Client: The target is NADH-quinone oxidoreductase subunit C from unclassified Bacteroidota, possibly one domain of it, and the binder is a nanobody. Residues are numbered sequentially along each chain, not by an antibody scheme.
Target sequence: MPAIPTEIIEEKLKARFPESILQSVMHDIHTLVVDKNKILEIIKYLYEEETLGFRFLTTLCGLHFPKQTGAEIGAMYQLHNLETNTRIRLKAFMPVEKPEIDSVTPVFSSANWQERETYDFFGIIFKGHPNLKRILNLDTMEVFPLRKEYPLQENTRKDKDDKWFGR
Starting nanobody: QVKLQESGGGLVQPGESLTLSCAVSVRIEDLFSIGWYRQAPGKQREMVASIIGGNIINYLDSVKGRFTVSRDNTKNTVKLQMNSLKPEDTAIYYCNATYISYDDEDEYWGQGTQVTVSS

Predicted starting complex, target first:
Amino acid sequence: MPAIPTEIIEEKLKARFPESILQSVMHDIHTLVVDKNKILEIIKYLYEEETLGFRFLTTLCGLHFPKQTGAEIGAMYQLHNLETNTRIRLKAFMPVEKPEIDSVTPVFSSANWQERETYDFFGIIFKGHPNLKRILNLDTMEVFPLRKEYPLQENTRKDKDDKWFGR
Amino acid sequence: QVKLQESGGGLVQPGESLTLSCAVSVRIEDLFSIGWYRQAPGKQREMVASIIGGNIINYLDSVKGRFTVSRDNTKNTVKLQMNSLKPEDTAIYYCNATYISYDDEDEYWGQGTQVTVSS
Repeated sequence: MPAIPTEIIEEKLKARFPESILQSVMHDIHTLVVDKNKILEIIKYLYEEETLGFRFLTTLCGLHFPKQTGAEIGAMYQLHNLETNTRIRLKAFMPVEKPEIDSVTPVFSSANWQERETYDFFGIIFKGHPNLKRILNLDTMEVFPLRKEYPLQENTRKDKDDKWFGR
Repeated sequence: QVKLQESGGGLVQPGESLTLSCAVSVRIEDLFSIGWYRQAPGKQREMVASIIGGNIINYLDSVKGRFTVSRDNTKNTVKLQMNSLKPEDTAIYYCNATYISYDDEDEYWGQGTQVTVSS
């Protein structure tokens, strides 16, 4: 089947979520910045709407842009419609002081481990996740090692000038 | 790739107003953030006002209530309305934009425009 045109995806999302589609840009993949408080509803719509049918979550990870005050922490989701070979990327940003977003495990059970990994490295709290605990770092570790404000050395080092490839 | 051109700077008296404008060579809605920084002689460049993610607006504490940032997507411009200017606001004002690529953020700066508030 032909790829879903970018314009159609954007039109449908803006019609259903009129104030929640904050940016739309074309990189390698059509990328939309969305209101973090609507992420689960948007992903559910993309999954269920028959002309969209994005039924595969291919990537979920964290992002960190320390200079973007009030939007320093991001969650990134790549979705795929295999029938049309159409891919989209969603990004939602949140303040580093309260990095919370709804879990998408109600739509994609495969997100369970990916959200745990993202929490472990970035400290994003996925509300409603069935078992959100650290995987690779100790529960007593006070740092999130892929956030750019933590130093590369073990424990206690803080370095907010470091840049990380946060994909 | 992204070009930014400031205008509207000048010399004013304390308490007066100025409007800075920044013309942007790409659609503003395609940028992750756009805003204004300033640098006074001998000081570090500081953020004055920014629009992030389409709807997050930040201001430097000392300008809150006096300065207003806005964008006009039709004219592809961002503006800084500066009211109740003080001598402390004297600086070079720079337009700044961030474009987020797949793996990183790309940052762009204008040439700057001088704002002088006489003491």
The structures and the verdicts on binding are all computed, each design being judged by how its predicted interface scores, and nothing here is measured. The first variant puts glutamate in place of Asn58, in the second binding loop, CDR2. Asn58's side chain hydrogen-bonds to the backbone of the target's Thr69 and rests against that residue. What happens?

Consultant: Predicted binding is reduced, so the working design keeps Asn58. With glutamate there, the model no longer settles on a trustworthy placement, so there are no new contacts to read. Glutamate is longer and negatively charged, and that probably suits the spot beside Thr69 less well than a compact, neutral amide.

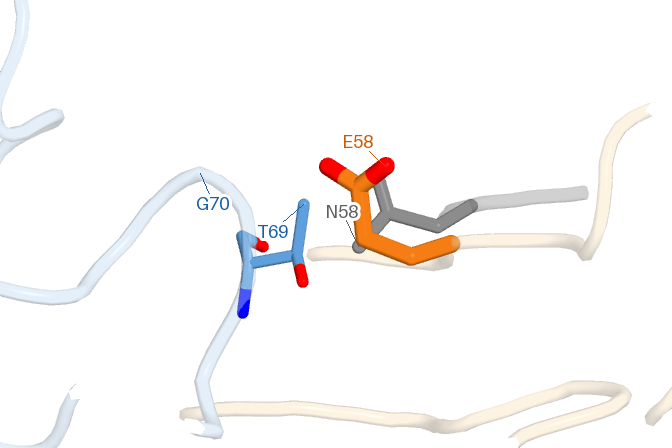
Glutamate (orange) in place of the binder's Asn58 (gray), with Thr69 and Gly70 of the target in blue. Dashes in these pictures mark polar contacts in a single prediction; the discussion ignores those that don't recur across predictions.

Client: Next is threonine in place of Phe32, in CDR1. The phenylalanine lies against Gln68 and Phe93 of the target. Does a smaller, partly polar side chain do as well?

Consultant: It is inferior by the score, and Phe32 stays. Again the model gives no dependable pose. Threonine has no aromatic ring and far less surface to lay against the target's Phe93, which is a likely reason for the loss.

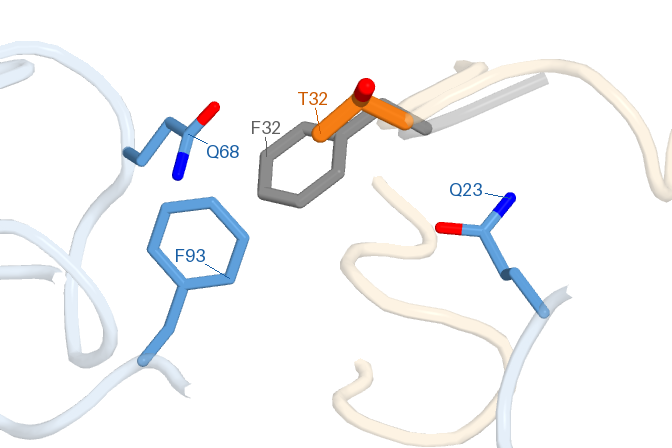
Threonine in place of the binder's Phe32, with Gln23, Gln68 and Phe93 of the target.

Client: Then leucine in place of Asp30, also in CDR1. The aspartate makes only slight contact with the target's Gln23. Does swapping a charge for a greasy side chain matter?

Consultant: Predicted binding is essentially unchanged, and the working design stays as it is. Leucine grazes Gln23 and now Val25 as well, but neither contact is substantial. A side chain at the margin of the interface probably has little to gain or lose here.

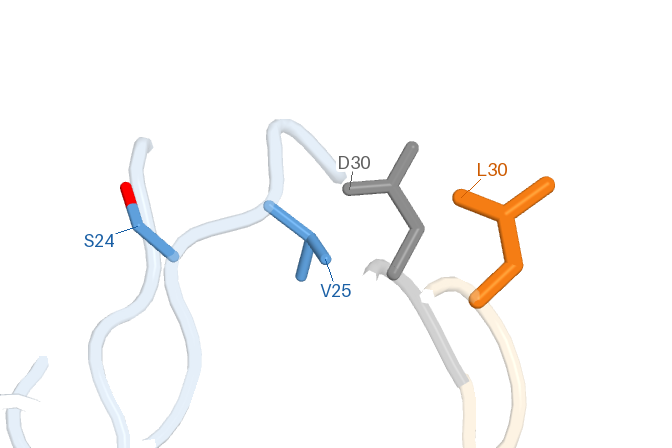
Leucine in place of the binder's Asp30, with Ser24 and Val25 of the target.

Client: Back to position 32, this time with lysine in place of Phe32. The starting point is the same: an aromatic ring against Gln68 and Phe93.

Consultant: The modelled interface deteriorates, and phenylalanine remains. No reliable pose emerges. Lysine is long enough to reach, but it brings a positive charge where the ring had met Phe93, so length alone does not seem to replace aromatic surface.

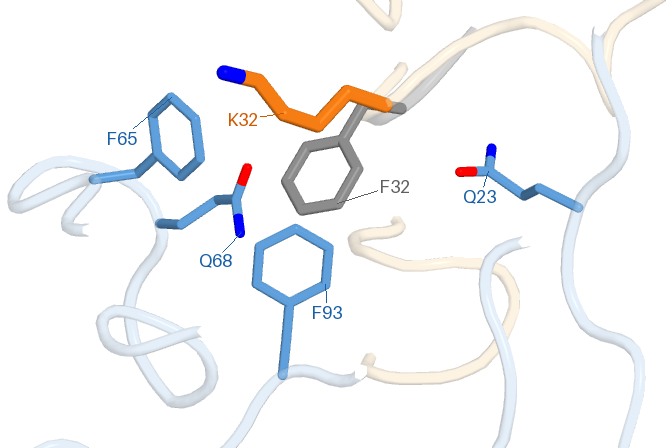
Lysine in place of the binder's Phe32, with Gln23, Phe65, Gln68 and Phe93 of the target.

Client: The neighbouring residue is next: asparagine in place of Ser33, in CDR1. The serine hydrogen-bonds to the target's Gln68. Asparagine is polar too, so could it take over?

Consultant: It is inferior by the score, and Ser33 is retained. The model finds no convincing arrangement for this variant. Asparagine could in principle form hydrogen bonds, but it is bulkier than serine, and the space near Gln68 may be too tight for it.

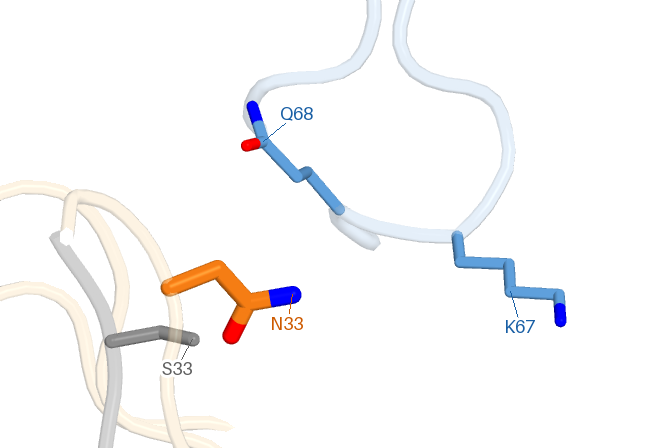
Asparagine in place of the binder's Ser33, with Lys67 and Gln68 of the target.

Client: Now CDR2 again, with arginine in place of Asn55. The asparagine makes only a glancing contact with the target's Leu22. What does a long, positively charged side chain do there?

Consultant: Predicted binding is improved, so Arg55 joins the working design. The arginine forms a salt bridge with the target's Asp35 and a hydrogen bond to the backbone of Glu19. The likely reason is reach combined with charge: a positive group now meets an acidic residue that asparagine did not engage.

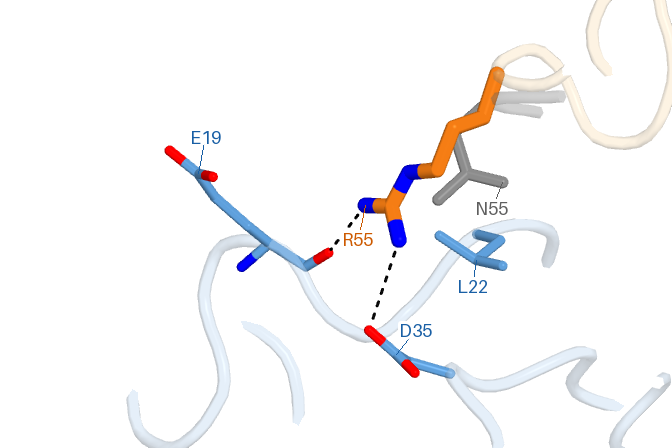
Arginine in place of the binder's Asn55, with Glu19, Leu22 and Asp35 of the target.

Client: With Arg55 in place, the next substitution is glycine in place of Glu29, in CDR1. The glutamate's contact is a hydrogen bond from its backbone to the target's Gln23. What becomes of it when the side chain goes?

Consultant: The modelled interface improves, and Gly29 is carried forward along with Arg55. The backbone hydrogen bond to Gln23 is still there, as expected for a contact that never depended on the side chain. Why the score rises is not explained by the listed contacts. Shedding an unused negative charge may help, but that is a guess.

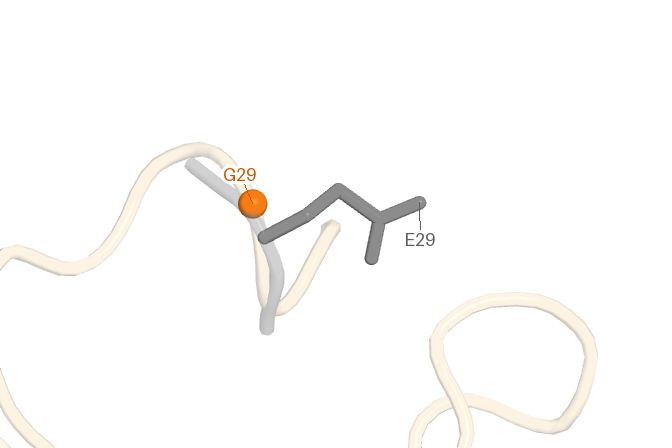
Glycine in place of the binder's Glu29, with no target residue close enough to be drawn.

Client: On to CDR3, with leucine in place of Ile100. The isoleucine packs against the target's Phe65, and its backbone hydrogen-bonds to His27. Leucine has the same number of atoms, so is this a neutral swap?

Consultant: Far from it: predicted binding is greatly reduced, and Ile100 stays. The model loses any firm idea of how the binder sits. Since the two side chains match in size and greasiness, the difference probably lies in shape, with isoleucine branching closer to the backbone.

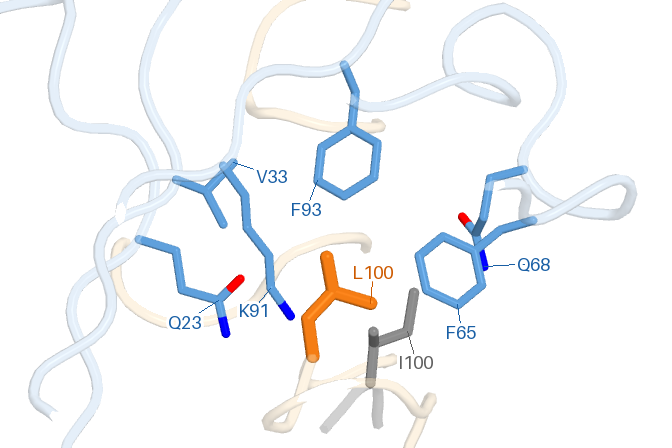
Leucine in place of the binder's Ile100, with Gln23, Val33, Phe65, Gln68, Lys91 and Phe93 of the target.

Client: Beside it in CDR3, arginine goes in place of Tyr99. The tyrosine both packs against the target's His27 and hydrogen-bonds to it. Can arginine do that job?

Consultant: This variant is much inferior by the score, and the tyrosine remains. No credible pose is left to inspect. Arginine is polar enough to hydrogen-bond, but it is charged and has no aromatic ring to set against His27, which plausibly accounts for the drop.

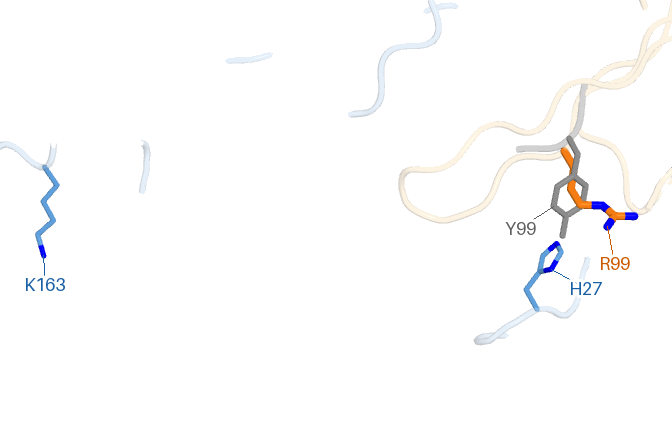
Arginine in place of the binder's Tyr99, with His27 and Lys163 of the target.

Client: A gentler change at the same site is phenylalanine in place of Tyr99. It keeps the ring and removes only the hydroxyl. Is the ring enough?

Consultant: Not according to the predictions. Binding is expected to be weaker, though the fall is smaller than with arginine, and Tyr99 stays. Phenylalanine turns up against the target's Val25 instead of His27. Two hydrogen bonds elsewhere also vanish: the one from Gly29's backbone to Gln23 and the one from Thr98 to Gln68. The hydroxyl probably helps hold the ring at His27.

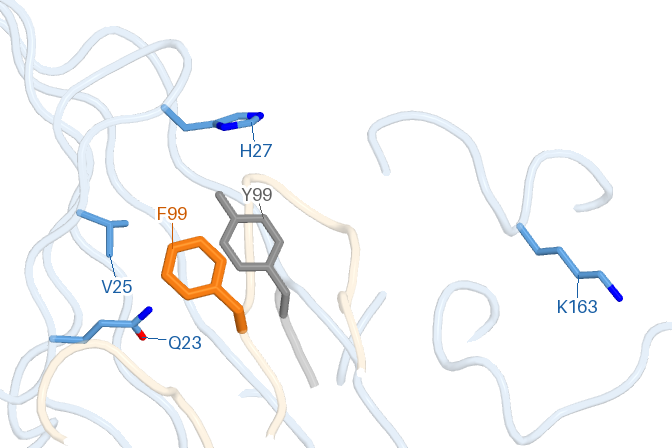
Phenylalanine in place of the binder's Tyr99, with Gln23, Val25, His27 and Lys163 of the target.

Client: Position 100 comes up again, with valine in place of Ile100. Valine branches in the same place as isoleucine but is slightly smaller. The contacts at stake are still Phe65 and the backbone hydrogen bond to His27.

Consultant: The modelled interface deteriorates badly, and isoleucine is kept. The placement is again uncertain. Valine has the branching but less bulk, so the site seems to call for both the shape and the full size of isoleucine.

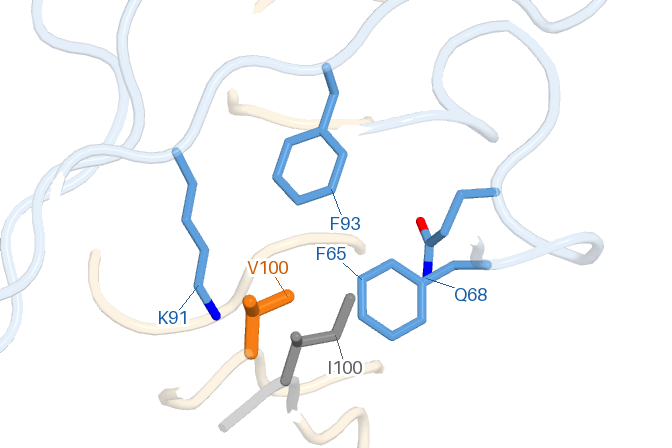
Valine in place of the binder's Ile100, with Phe65, Gln68, Lys91 and Phe93 of the target.

Client: In CDR2, leucine goes in place of Gly53. The glycine has no side chain to speak of and only skims the target's Leu22. Does a bulky residue fit there?

Consultant: It does in the model, and the variant is far superior by the score. Leu53 enters the working design beside Arg55 and Gly29. It packs against Leu22, Gln23, Val33 and Phe93 of the target. Three of those four are hydrophobic, so the likely gain is greasy surface buried where glycine offered none.

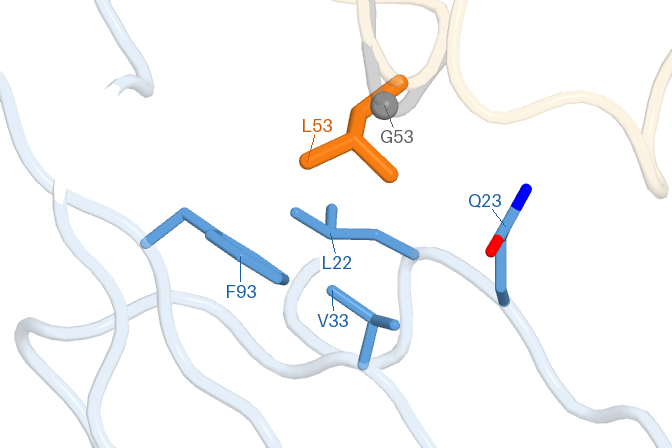
Leucine in place of the binder's Gly53, with Leu22, Gln23, Val33 and Phe93 of the target.

Client: With Leu53 in place, position 32 is revisited: tyrosine in place of Phe32. The ring stays and a hydroxyl is added. Gln68 and Phe93 are still its partners.

Consultant: Predicted binding is reduced, and Phe32 holds its place. Yet tyrosine still packs on Gln68 and Phe93, and it even adds a hydrogen bond to the backbone of the target's Ala71. The contacts therefore don't explain the result. An extra hydrogen bond in a model does not guarantee a better score.

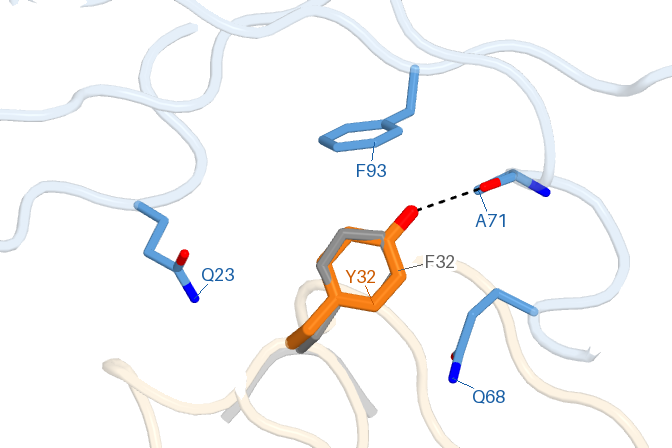
Tyrosine in place of the binder's Phe32, with Gln23, Gln68, Ala71 and Phe93 of the target.

Client: Now isoleucine in place of Ser33, the CDR1 residue that hydrogen-bonds to Gln68. Can hydrophobic packing substitute for that bond?

Consultant: The modelled interface is far worse, and serine stays. Isoleucine does pack on Gln68, but the whole binder shifts. The backbone hydrogen bonds from Gly29 and Leu31 to Gln23 disappear, as does Asp30's packing on Val25, while Tyr102 picks up the target's Arg167. Isoleucine is larger than serine and cannot make the side-chain hydrogen bond, and either could be behind the shift.

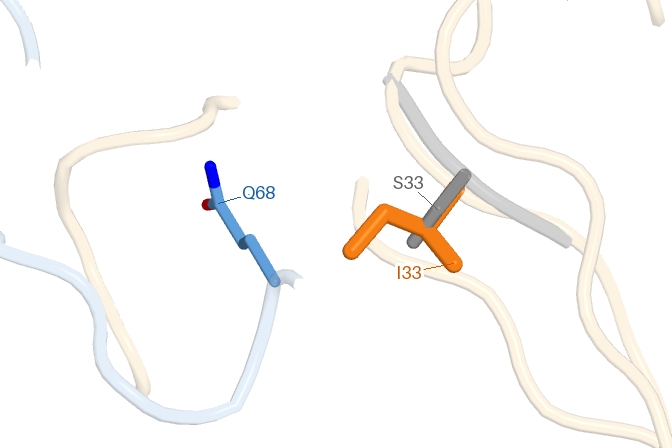
Isoleucine in place of the binder's Ser33, with the old binder laid onto the new pose and Gln68 of the target.

Client: Position 30 returns with glutamate in place of Asp30. In the current working design the aspartate packs against the target's Val25. What does one more carbon do with the same charge?

Consultant: Predicted binding is about the same, so Asp30 is left alone. Glutamate still packs on Val25, and its backbone gains a hydrogen bond to Gln23, while Leu53 loses its packing on Gln23. The gain and the loss may simply offset each other.

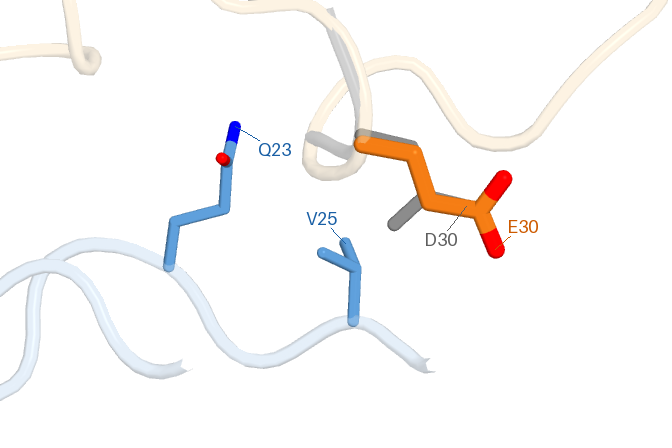
Glutamate in place of the binder's Asp30, with Gln23 and Val25 of the target.

Client: Nearby in CDR1, leucine goes in place of Ile28, which has no steady contact with the target. Does the isoleucine's shape matter here as it does at position 100?

Consultant: Seemingly not. The score barely moves, and the working design is unaltered. Leucine makes no steady contact either, so one hydrophobic residue appears to serve as well as the other.

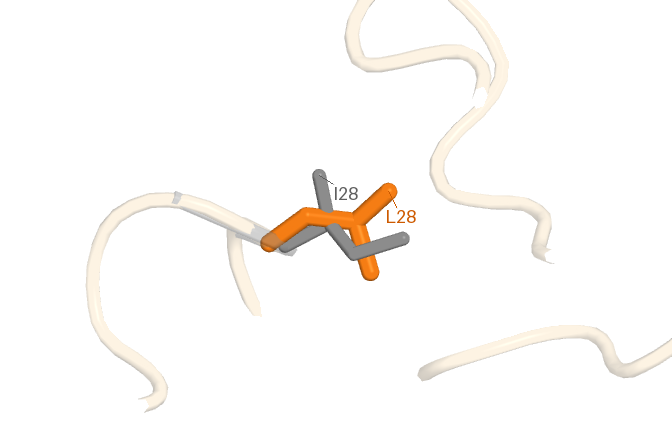
Leucine in place of the binder's Ile28, with no target residue close enough to be drawn.

Client: In CDR3, alanine replaces Ser101, whose backbone hydrogen-bonds to the target's Lys91. Is the serine hydroxyl needed?

Consultant: Apparently it isn't: predicted binding is unchanged, and Ser101 simply stays. The bond to Lys91 survives because the backbone makes it, and alanine still provides that.

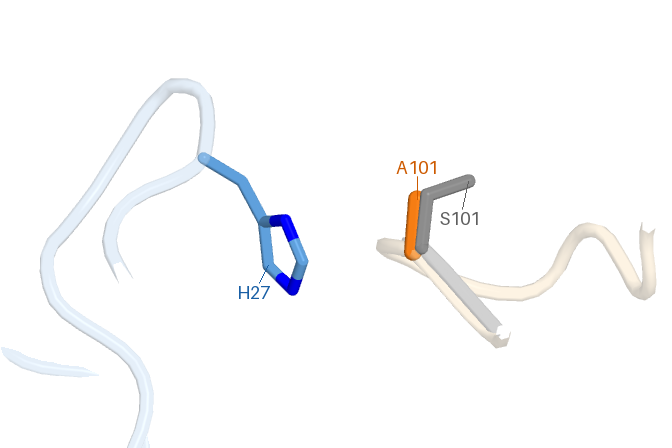
Alanine in place of the binder's Ser101, with His27 of the target.

Client: Finally, leucine in place of Thr98, at the start of CDR3. The threonine hydrogen-bonds to the target's Gln68. Does a greasier residue do better?

Consultant: No, it is inferior by the score, and Thr98 remains. Leucine packs on Gln68 but gives up the hydrogen bond. Ile52's packing on Thr69, Ser101's backbone bond to Lys91 and Glu105's bond to Gln68 are lost too. Gln68 is polar, so a hydrogen-bonding partner probably suits it better.

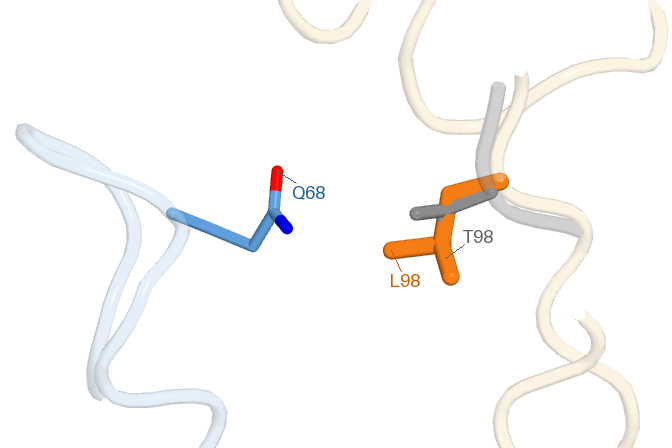
Leucine in place of the binder's Thr98, with Gln68 of the target.

Client: So which design stands at the end?

Consultant: The one carrying Gly29, Leu53 and Arg55, which is far superior to the start by the score, with a confidently predicted interface.
Final design: QVKLQESGGGLVQPGESLTLSCAVSVRIGDLFSIGWYRQAPGKQREMVASIILGRIINYLDSVKGRFTVSRDNTKNTVKLQMNSLKPEDTAIYYCNATYISYDDEDEYWGQGTQVTVSS

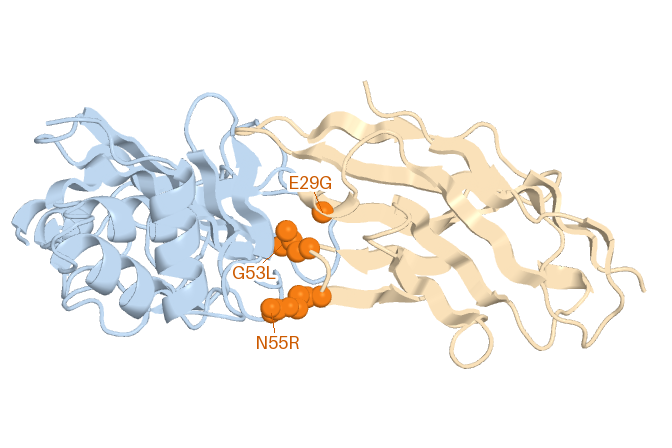
The whole final complex, with the target in pale blue, the binder in pale orange and the side chains that differ from the start as orange spheres.

Client: What, then, does this target want from a binder?

Consultant: The predictions favor a greasy CDR2 residue at 53, where leucine covers Leu22, Val33 and Phe93, and a long, positive one at 55. Arg55 keeps its hydrogen bond to Glu19's backbone in the final model, although the salt bridge to Asp35 is no longer listed. Around Gln68, they favor small, polar Ser33 and Thr98, and phenylalanine at 32, where even tyrosine scores lower. Asn58 looks best left neutral and compact. In CDR3, Tyr99 seems to need both ring and hydroxyl for His27, and Ile100 its exact shape and size against Phe65. Glu105 and Glu107 also make polar contacts, with Gln68 and Lys67, but no variant tests them.

Positions 28, 30 and 101 tolerate the changes tried. Glycine at 29 is favored for reasons the contacts leave open. The main things to avoid are bulk at 33, charge at 32 or 99, and even conservative swaps at 100.